Biochemist: What are we starting from?

The target, a DUF6314 domain-containing protein from Rhodovibrio: MPVYDLCAFFVGRWAIVREIEDRRAGVRHVMRGSGTFALPSGDPAGLLYDETVTWRPAGQEMTGTRRYRIANLAGARAEVLFDDGRPFHALDLSAGTCAVHHDCPPDVYDGLYRVLDTDRFTVRWAVTGPRKDSVLMTTFKREP

The starting 91-residue minibinder: QNTIRISSYLEDNSLKIEIDFDEPHPHDDNDDFFDDLYEFLRDNILKFFSDSDDDDDSYDDLDDKIYDILELIKIFYLIFPGYKITIPLNR

A model of the two together, with the target as the first chain:
């Protein structure tokens, strides 16, 4: 589904399911949690994305958090930045999909955004490197 | 330059171990980092479980637990950059 207003589409709280295929170790993992896209107070240049996921491998609770900045919002286009402002990738969902790329030598990150409908999108990452070979499939479902 | 920060603190009678993987992910796999992380985990876990644990078998169980935690942390480290991981340990 095409998205022409990224701000309107992303803003709010999303339930997350992330399936991780670690091809090097031959194992699979599932993480669950939430992601929130919010307009920070003041006069910000974009959205703030905050994610919290939980995972209980072998009964041990683990919590992961991360933050991205969504800057230079203009219609269907934006720039995704790490929390410290370093560039991660560009984003354009005017076609309802967007292939994205990030180099972190020696590793390579290839991503695909897909908007399924007004309340669901997916992001797939393929991570490859000398010690990495994994696929991450994250499903975002809008919470009421 | 990539940096990985490790810390611990007490909260509500639980030891919280936090690992912050700086962004972007480190260029090279560094065995020294995981050795440092092992030493950090061992020292902080021993301190948390304190004087109530005088048994040598308790130390052996502790090492196995630390290795299990390390393997779980490696999964996050190897999968995707930009995570802060929190591991709660209870007495």
């Amino acid at each position: 589904m095409p998205v022409y207003d990224l701000c309107a589409f992303f803003v709010g709280r999303w339930a997350i399911v992330r399936e991780i295929e670690d091809r090097r170790a031959g194992v699979r993992h599932v993480m669950r949690g939430s992601g929130t896209f919010a307009l920070p107070s003041g006069d910000p240049a974009g959205l703030l994305y905050d994610e919290t996921v939980t995972w209980r491998p072998a009964g041990q609770e683990m919590t992961g958090t991360r933050r991205y900045r969504i800057a230079n919002l203009a219609g269907a286009r934006a720039e995704v930045l790490f929390d410290d402002g370093r560039p991660f990738h560009a984003l354009d969902l005017s076609a309802g999909t967007c292939a994205v790329h990030h180099d972190c030598p020696p590793d390579v990150y290839d991503g695909l955004y897909r908007v399924l409908d007004t309340d669901r999108f997916t992001v797939r990452w393929a991570v490859t490197g000398p010690r990495k070979d994994s696929v991450l499939m994250t499903t975002f479902k809008r919470e009421p | 330059q990539n940096t990985i920060r490790i810390s611990s603190y007490l909260e509500d009678n639980s030891l919280k171990i936090e690992i912050d993987f700086d962004e972007p992910h480190p260029h090279d796999d560094n065995d020294d980092f995981f050795d440092d992380l092992y030493e950090f985990l061992r020292d902080n876990i021993l301190k948390f479980f304190s004087d109530s644990d005088d048994d040598d078998d308790s130390y052996d169980d502790l090492d196995d637990k630390i290795y299990d935690i390390l393997e779980l942390i490696k999964i996050f480290y190897l999968i995707f950059p930009g995570y802060k991981i929190t591991i709660p340990l209870n007495r």

Structural biologist: Every structure and binding outcome here is computed, and none is measured. The binder's third strand pairs with the target's backbone at Thr63 and Thr65, while its second helix covers target His29, Met31, Trp55 and Met62. An early binder loop reaches target Arg86.

Biochemist: What does the binder mutant p.Glu23Pro/p.Phe80Met do?

Structural biologist: It is predicted to be neutral, so the starting sequence remains the working design. Both sites are in loops. Pro23 keeps the backbone hydrogen bond to target Arg86, and Met80 trades target Leu136 for Phe88, Tyr109 and Trp125, apparently one hydrophobic contact patch for another.

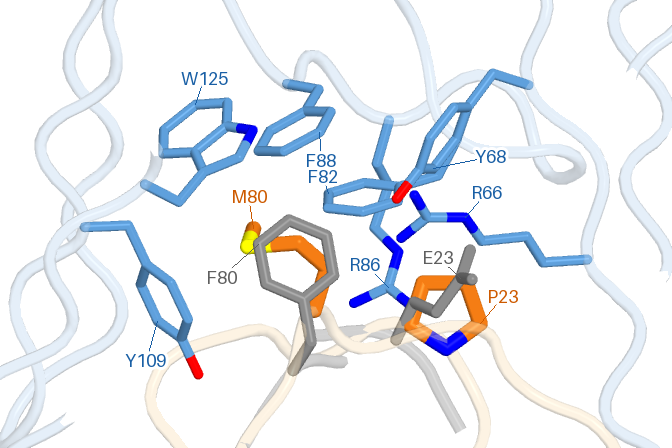
Binder p.Glu23Pro/p.Phe80Met near target Arg86, Phe88, Tyr109 and Trp125, with old side chains gray, new ones orange and target residues blue. Dashes in these pictures mark polar contacts in a single prediction; the text counts only contacts that most of the models share.

Biochemist: And p.Phe76Tyr/p.Pro88Gly?

Structural biologist: Predicted affinity falls, and neither stays. In the second helix, Tyr76 retains target Met31 and Trp55 but loses Met62; its hydroxyl may suit this nonpolar patch poorly. In the third strand, Gly88 lacks the ring that rested on target Glu61. Either could matter.

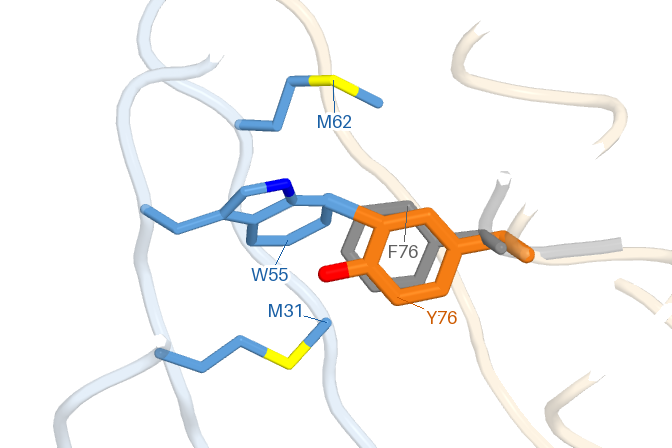
Binder p.Phe76Tyr beside target Met31, Trp55 and Met62.

Biochemist: How about p.Ile75His/p.Pro81His?

Structural biologist: That is a better predicted binder and becomes the working design. Helical Ile75 lay against target His29 and Trp55, whereas histidine hydrogen-bonds to target Asp22 and His29, plausibly a better match for those polar groups. Loop residue His81 adds target Phe82 to proline's contact with Tyr109. The two share the credit.

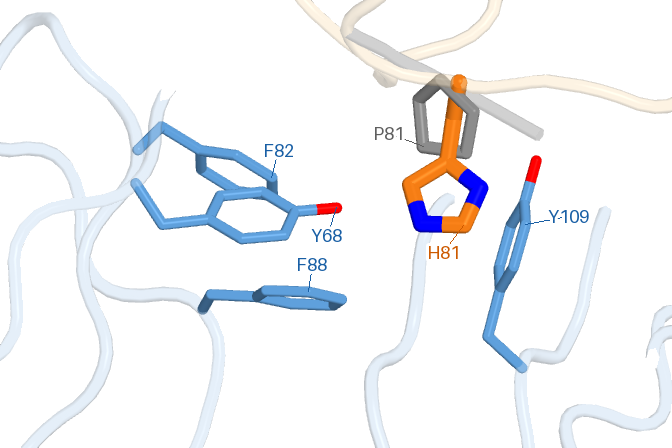
Binder p.Pro81His near target Phe82, Phe88 and Tyr109.

Biochemist: What about p.Ile69Thr/p.Ile79Tyr/p.His81Met/p.Leu89His?

Structural biologist: Predicted affinity is much lower, so we drop it. Positions 69 and 89 stop grazing target Gln60, while Met81 reaches more aromatic rings. Helical Tyr79 gives up target Leu136 and hydrogen-bonds to target Asp22, and binder His75 loses its bond to target His29. The bulkier tyrosine may crowd that corner.

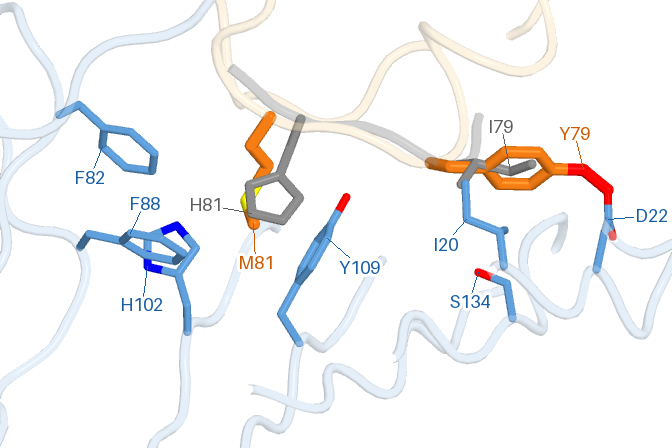
Binder p.Ile79Tyr/p.His81Met near target Ile20, Asp22, Phe82 and Tyr109.

Biochemist: And p.Tyr83Ile/p.Thr86Val, in the third strand?

Structural biologist: This is expected to be a far weaker binder, and is discarded. Tyr83 hydrogen-bonded to target Arg18 and Glu51, which isoleucine's side chain cannot do. The pose shifts, and Val86 pairs with target Glu61 instead of Thr63, suggesting the strand has lost an anchor.

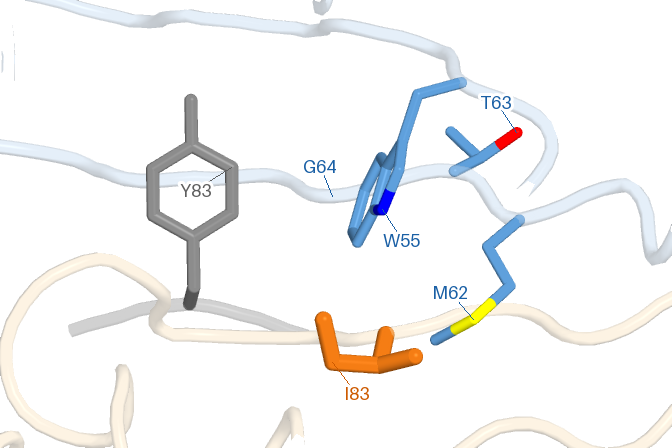
Binder p.Tyr83Ile near target Met62, Thr63 and Gly64, with the old binder overlaid on the new pose.

Biochemist: What happens with p.Asp20Glu/p.His27Ser/p.Asn30Glu/p.Leu89Ile?

Structural biologist: Predicted affinity rises, and all four enter the working design. Neither 27 nor 30 had a steady contact. Now loop residue Ser27 meets target Pro106, and Glu30, in the first helix, forms a salt bridge with target Arg131. Those are plausible contributors, since Glu20 stays off the target and Ile89 still only brushes it.

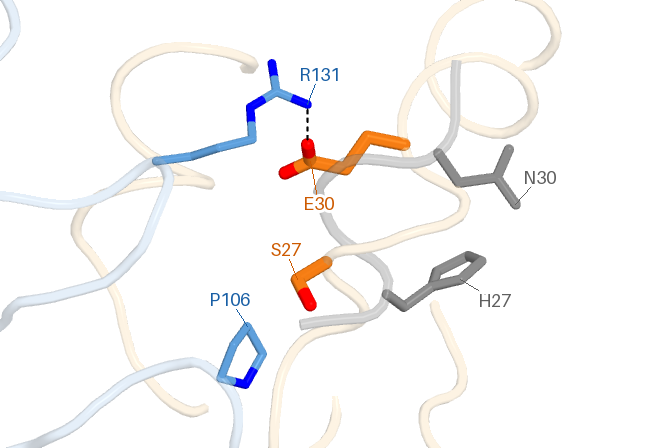
Binder p.His27Ser/p.Asn30Glu near target Pro106 and Arg131, with the old binder overlaid on the new pose.

Biochemist: Then p.His81Lys/p.Pro88Lys?

Structural biologist: The pair is predicted to be deleterious and is set aside. Lys81 hydrogen-bonds to target His102 but leaves Tyr109, where a ring may fit better. Lys88 adds a backbone bond to target Glu61, which proline cannot donate, yet binder Ile85 loses target Met62.

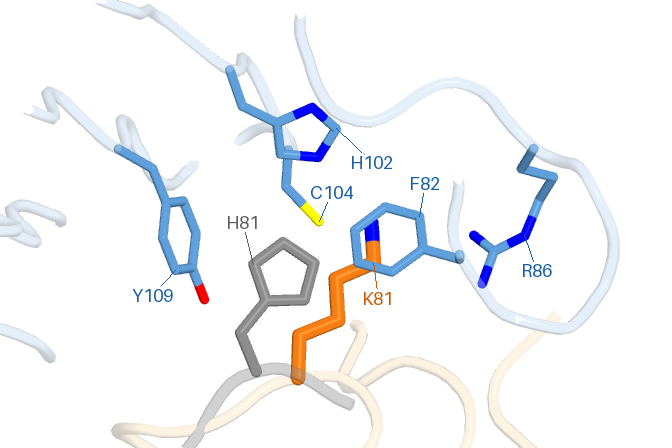
Binder p.His81Lys near target Phe82, His102, Cys104 and Tyr109.

Biochemist: And p.His81Lys/p.Thr86Val?

Structural biologist: It is a poorer predicted binder, so the working design stands. Val86 preserves threonine's backbone pairing with target Thr63, while Lys81 again exchanges target Tyr109 for His102. That repetition casts suspicion on the lysine without isolating it.

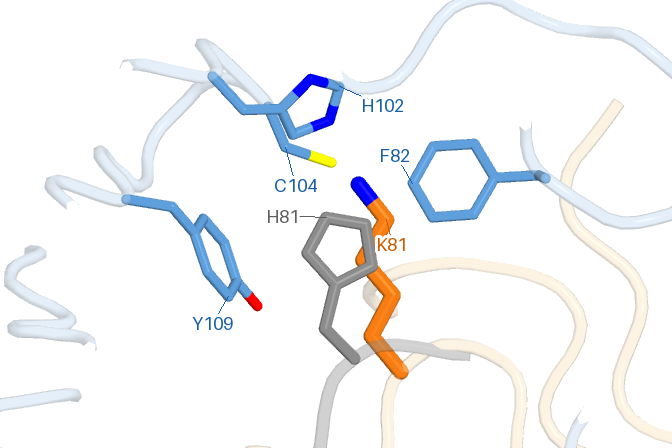
Binder p.His81Lys beside target Phe82, His102, Cys104 and Tyr109.

Biochemist: What of p.Pro24Gly/p.Phe80Met?

Structural biologist: Predicted affinity is essentially unchanged, and we keep neither. Loop residue Gly24 merely skims target Cys104, where proline sat snugly. Met80 holds target Met31 and Trp55 but lets go of Ile20, so a flexible hydrophobic chain seems an adequate substitute in this setting.

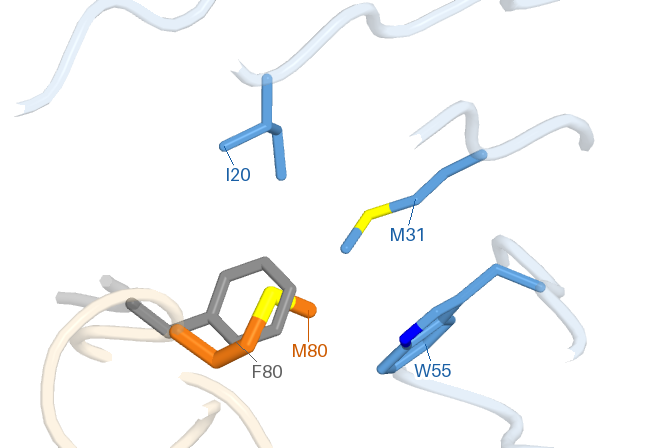
Binder p.Phe80Met near target Ile20, Met31 and Trp55.

Biochemist: And p.Phe76Leu/p.Phe80Tyr?

Structural biologist: Predicted affinity falls sharply, so both phenylalanines stay. The smaller Leu76 keeps target Met31 and Trp55 but misses His29, Pro57 and Met62. Tyr80 leaves target Ile20, Met31 and Trp55 and hydrogen-bonds to Arg18. Together they probably leave the hydrophobic center underfilled.

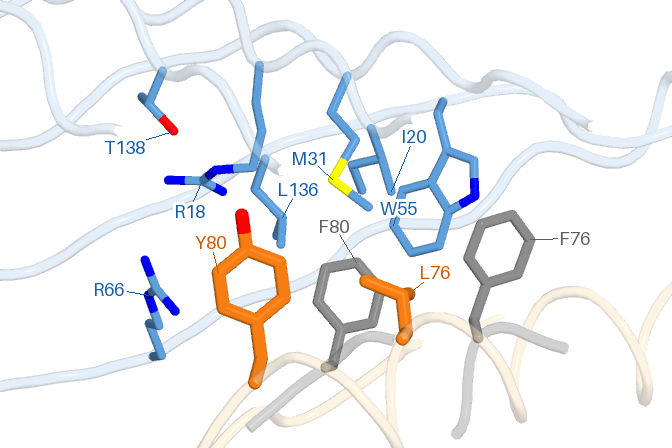
Binder p.Phe76Leu/p.Phe80Tyr near target Arg18, Met31, Trp55 and Arg66.

Biochemist: How does p.Asp22Asn/p.Ile85Leu fare?

Structural biologist: It is expected to be a stronger binder and becomes the working design. Binder Asp22 had no stable contact by now, but Asn22 makes a backbone hydrogen bond to target Arg86. Removing the charge may help near target Asp84, which the aspartate approached at the start. In the third strand, Leu85 touches target Trp55 and Met62 just as isoleucine did, leaving its share unclear.

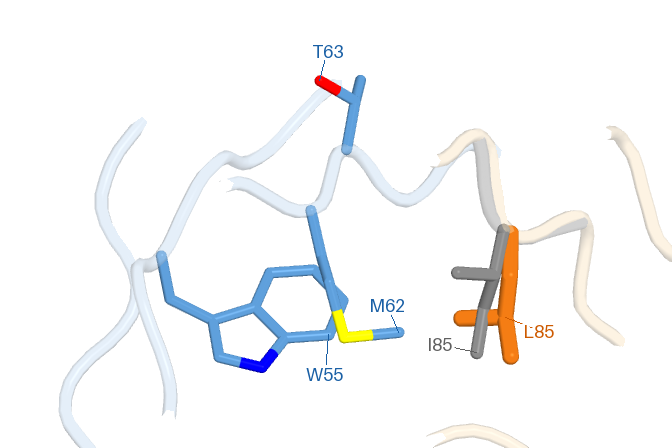
Binder p.Ile85Leu beside target Trp55, Met62 and Thr63.

Biochemist: What about p.Glu23Pro/p.Pro88Lys?

Structural biologist: That is predicted to be strongly deleterious and is dropped. Glu23 now has a salt bridge to target Arg86, which proline forfeits. The starting design lacked that bridge, perhaps explaining why proline was tolerated there. Lys88 again bonds to target Glu61's backbone, but may carry its own cost.

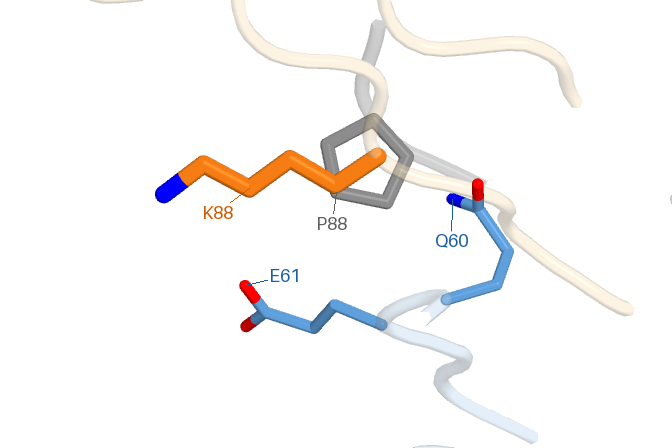
Binder p.Pro88Lys beside target Gln60 and Glu61.

Biochemist: And p.Pro26Thr/p.Pro88Lys?

Structural biologist: Predicted affinity is lower, so both prolines remain. Loop residue Pro26 nestled against target Pro105 and Pro106, whereas threonine hardly reaches Pro105. Lys88 even gains a salt bridge to target Glu61, which may not repay the lost packing or proline's rigidity.

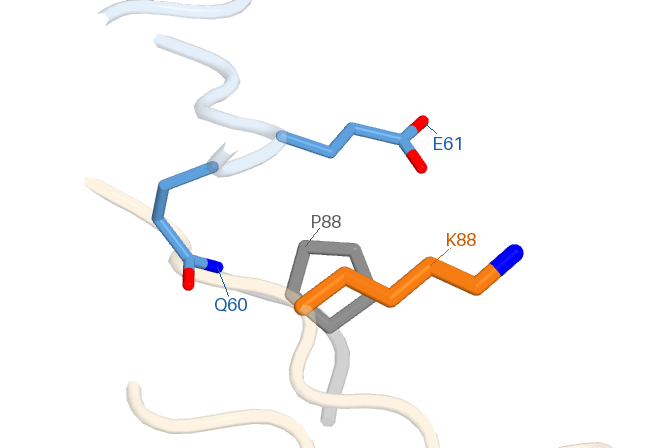
Binder p.Pro88Lys with target Gln60 and Glu61.

Biochemist: What does p.Glu23Arg/p.Ile69Ala/p.Phe76Met/p.Lys84Ile do?

Structural biologist: It is a much poorer predicted binder, and nothing carries forward. Arg23 replaces the salt bridge to target Arg86 with a like charge, and Met76 keeps only target Trp55 from phenylalanine's broad footprint. These look costlier than Ala69, which loses a glancing contact, or Ile84, which keeps the strand pairing.

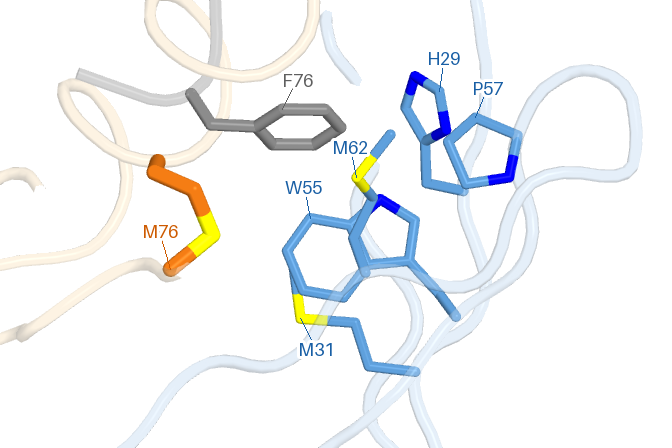
Binder p.Phe76Met near target His29, Met31, Trp55, Pro57 and Met62.

Biochemist: And p.Asn22Glu/p.Phe76Asn/p.Thr86Leu/p.Ile87Lys?

Structural biologist: Predicted affinity is far lower, and we discard it. The mutant cannot be placed reliably, so its contacts are unknown. Phe76 and Ile87 both lay against target Met62, and polar replacements plausibly undermine that packing, though any of the four could contribute.

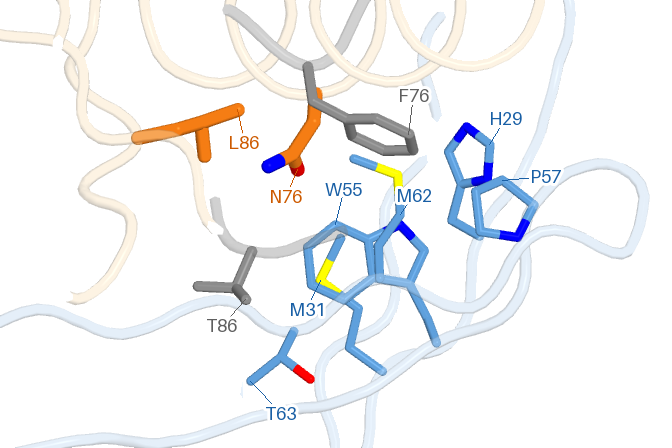
Binder p.Phe76Asn/p.Thr86Leu near target Trp55, Met62 and Thr63, with the mutant overlaid on the earlier pose.

Biochemist: How about p.Pro24Gly/p.Glu71Lys/p.His81Pro/p.Leu85Ile?

Structural biologist: This one is expected to be a weaker binder and is not kept. Pro81 swaps target Phe88 for Phe82, and Ile85 loses target Met62. Position 24 stays marginal, and 71 has no steady contact either way. Small packing losses may be adding up.

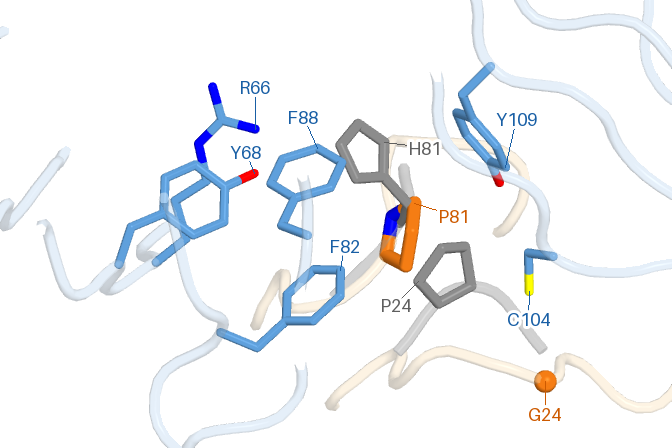
Binder p.Pro24Gly/p.His81Pro near target Phe82, Phe88, Cys104 and Tyr109.

Biochemist: And p.Leu72Phe/p.Tyr83Phe?

Structural biologist: Predicted affinity falls steeply, so the working design holds. Without the hydroxyl, Phe83 cannot hydrogen-bond to target Arg18 and Glu51, and the pose moves, as it did with Ile83. Helical Phe72 also trades target Gln60 for Met62, possibly displacing binder Phe76, which loses that contact.

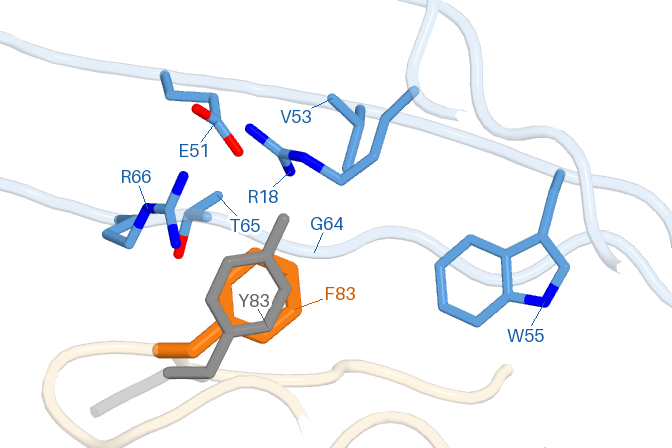
Binder p.Tyr83Phe near target Arg18, Glu51, Val53 and Arg66.

Biochemist: What about p.Glu39Asp/p.Phe80Met?

Structural biologist: It is predicted to be deleterious, and we keep neither. Met80 loses target Ile20 and Leu136, both of which phenylalanine now reaches. Methionine appeared in neutral mutants earlier, so context may matter. Position 39 has no steady target contact, but aspartate could destabilize the first helix.

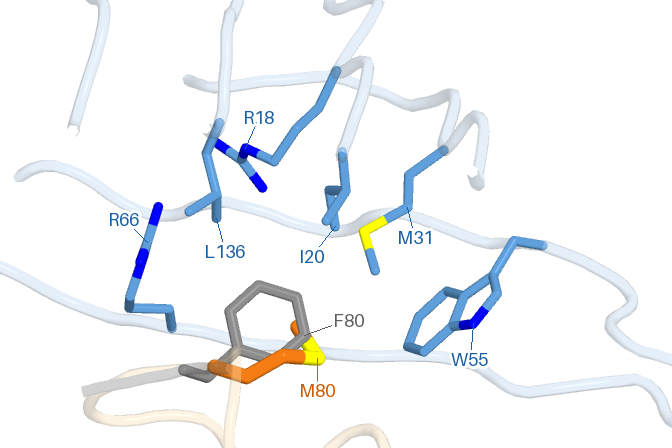
Binder p.Phe80Met near target Ile20, Met31, Trp55 and Leu136.

Biochemist: And p.His81Lys/p.Pro88Lys on the current working design?

Structural biologist: Here it is a far poorer predicted binder and is dropped. Lys81 loses target Phe88 and scarcely meets Tyr109, while binder Phe80 comes off target Trp55. Lys88 again bonds to target Glu61's backbone, apparently too little to offset the lost aromatic packing.

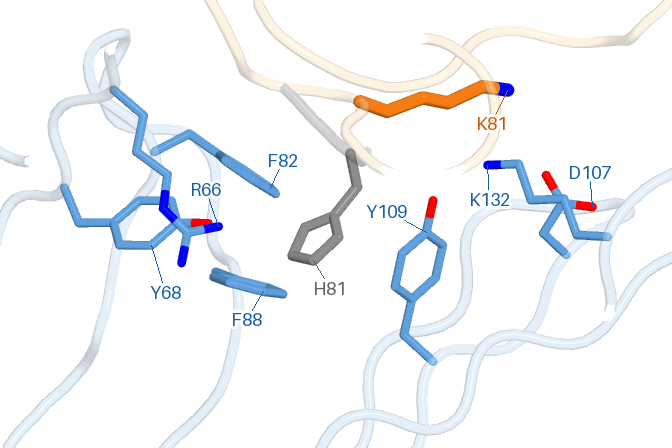
Binder p.His81Lys near target Phe82, Phe88 and Tyr109.

Biochemist: Which design comes out best overall?

Structural biologist: The one carrying p.Asp20Glu/p.Asp22Asn/p.His27Ser/p.Asn30Glu/p.Ile75His/p.Pro81His/p.Ile85Leu/p.Leu89Ile. Its predicted affinity is much higher than the starting design's, and its interface is confidently modelled.

Its sequence: QNTIRISSYLEDNSLKIEIEFNEPHPSDDEDDFFDDLYEFLRDNILKFFSDSDDDDDSYDDLDDKIYDILELIKHFYLIFHGYKLTIPINR

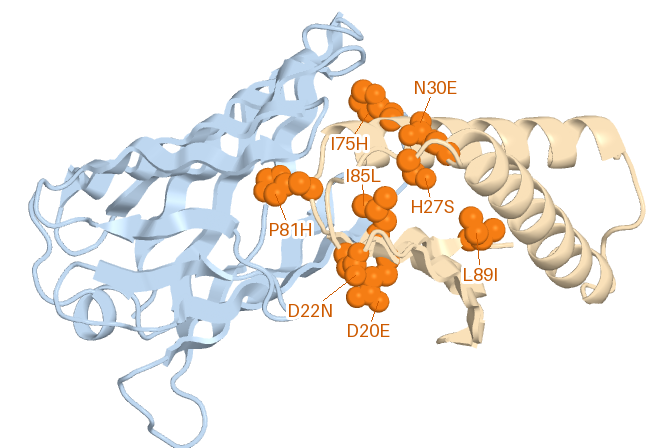
The final complex, with the target pale blue, the binder pale orange and side chains differing from the start as orange spheres.

Biochemist: So what does this target want from a binder?

Structural biologist: The predictions favor a hydrophobic center, with binder Phe76 and Phe80 over target Met31 and Trp55, flanked by aliphatic residues at 72, 79, 85 and 87. Beside it, the backbone at binder positions 84 and 86 pairs with target Thr65 and Thr63, and binder Tyr83 offers its hydroxyl to target Arg18 and Glu51.

Around the rim, they favor histidine at 75 by target His29 and at 81 by target Tyr109, neutral asparagine at 22, and proline at 26 against target Pro105 and Pro106. Glutamates at 23 and 30 complement target Arg86 and Arg131.

They disfavor smaller or more polar residues at 76, losing the hydroxyl at 83, breaking the salt bridge at 23, and lysine at 81 or 88. Every substitution came with others, so these preferences are inferences, firmest where several mutants agree.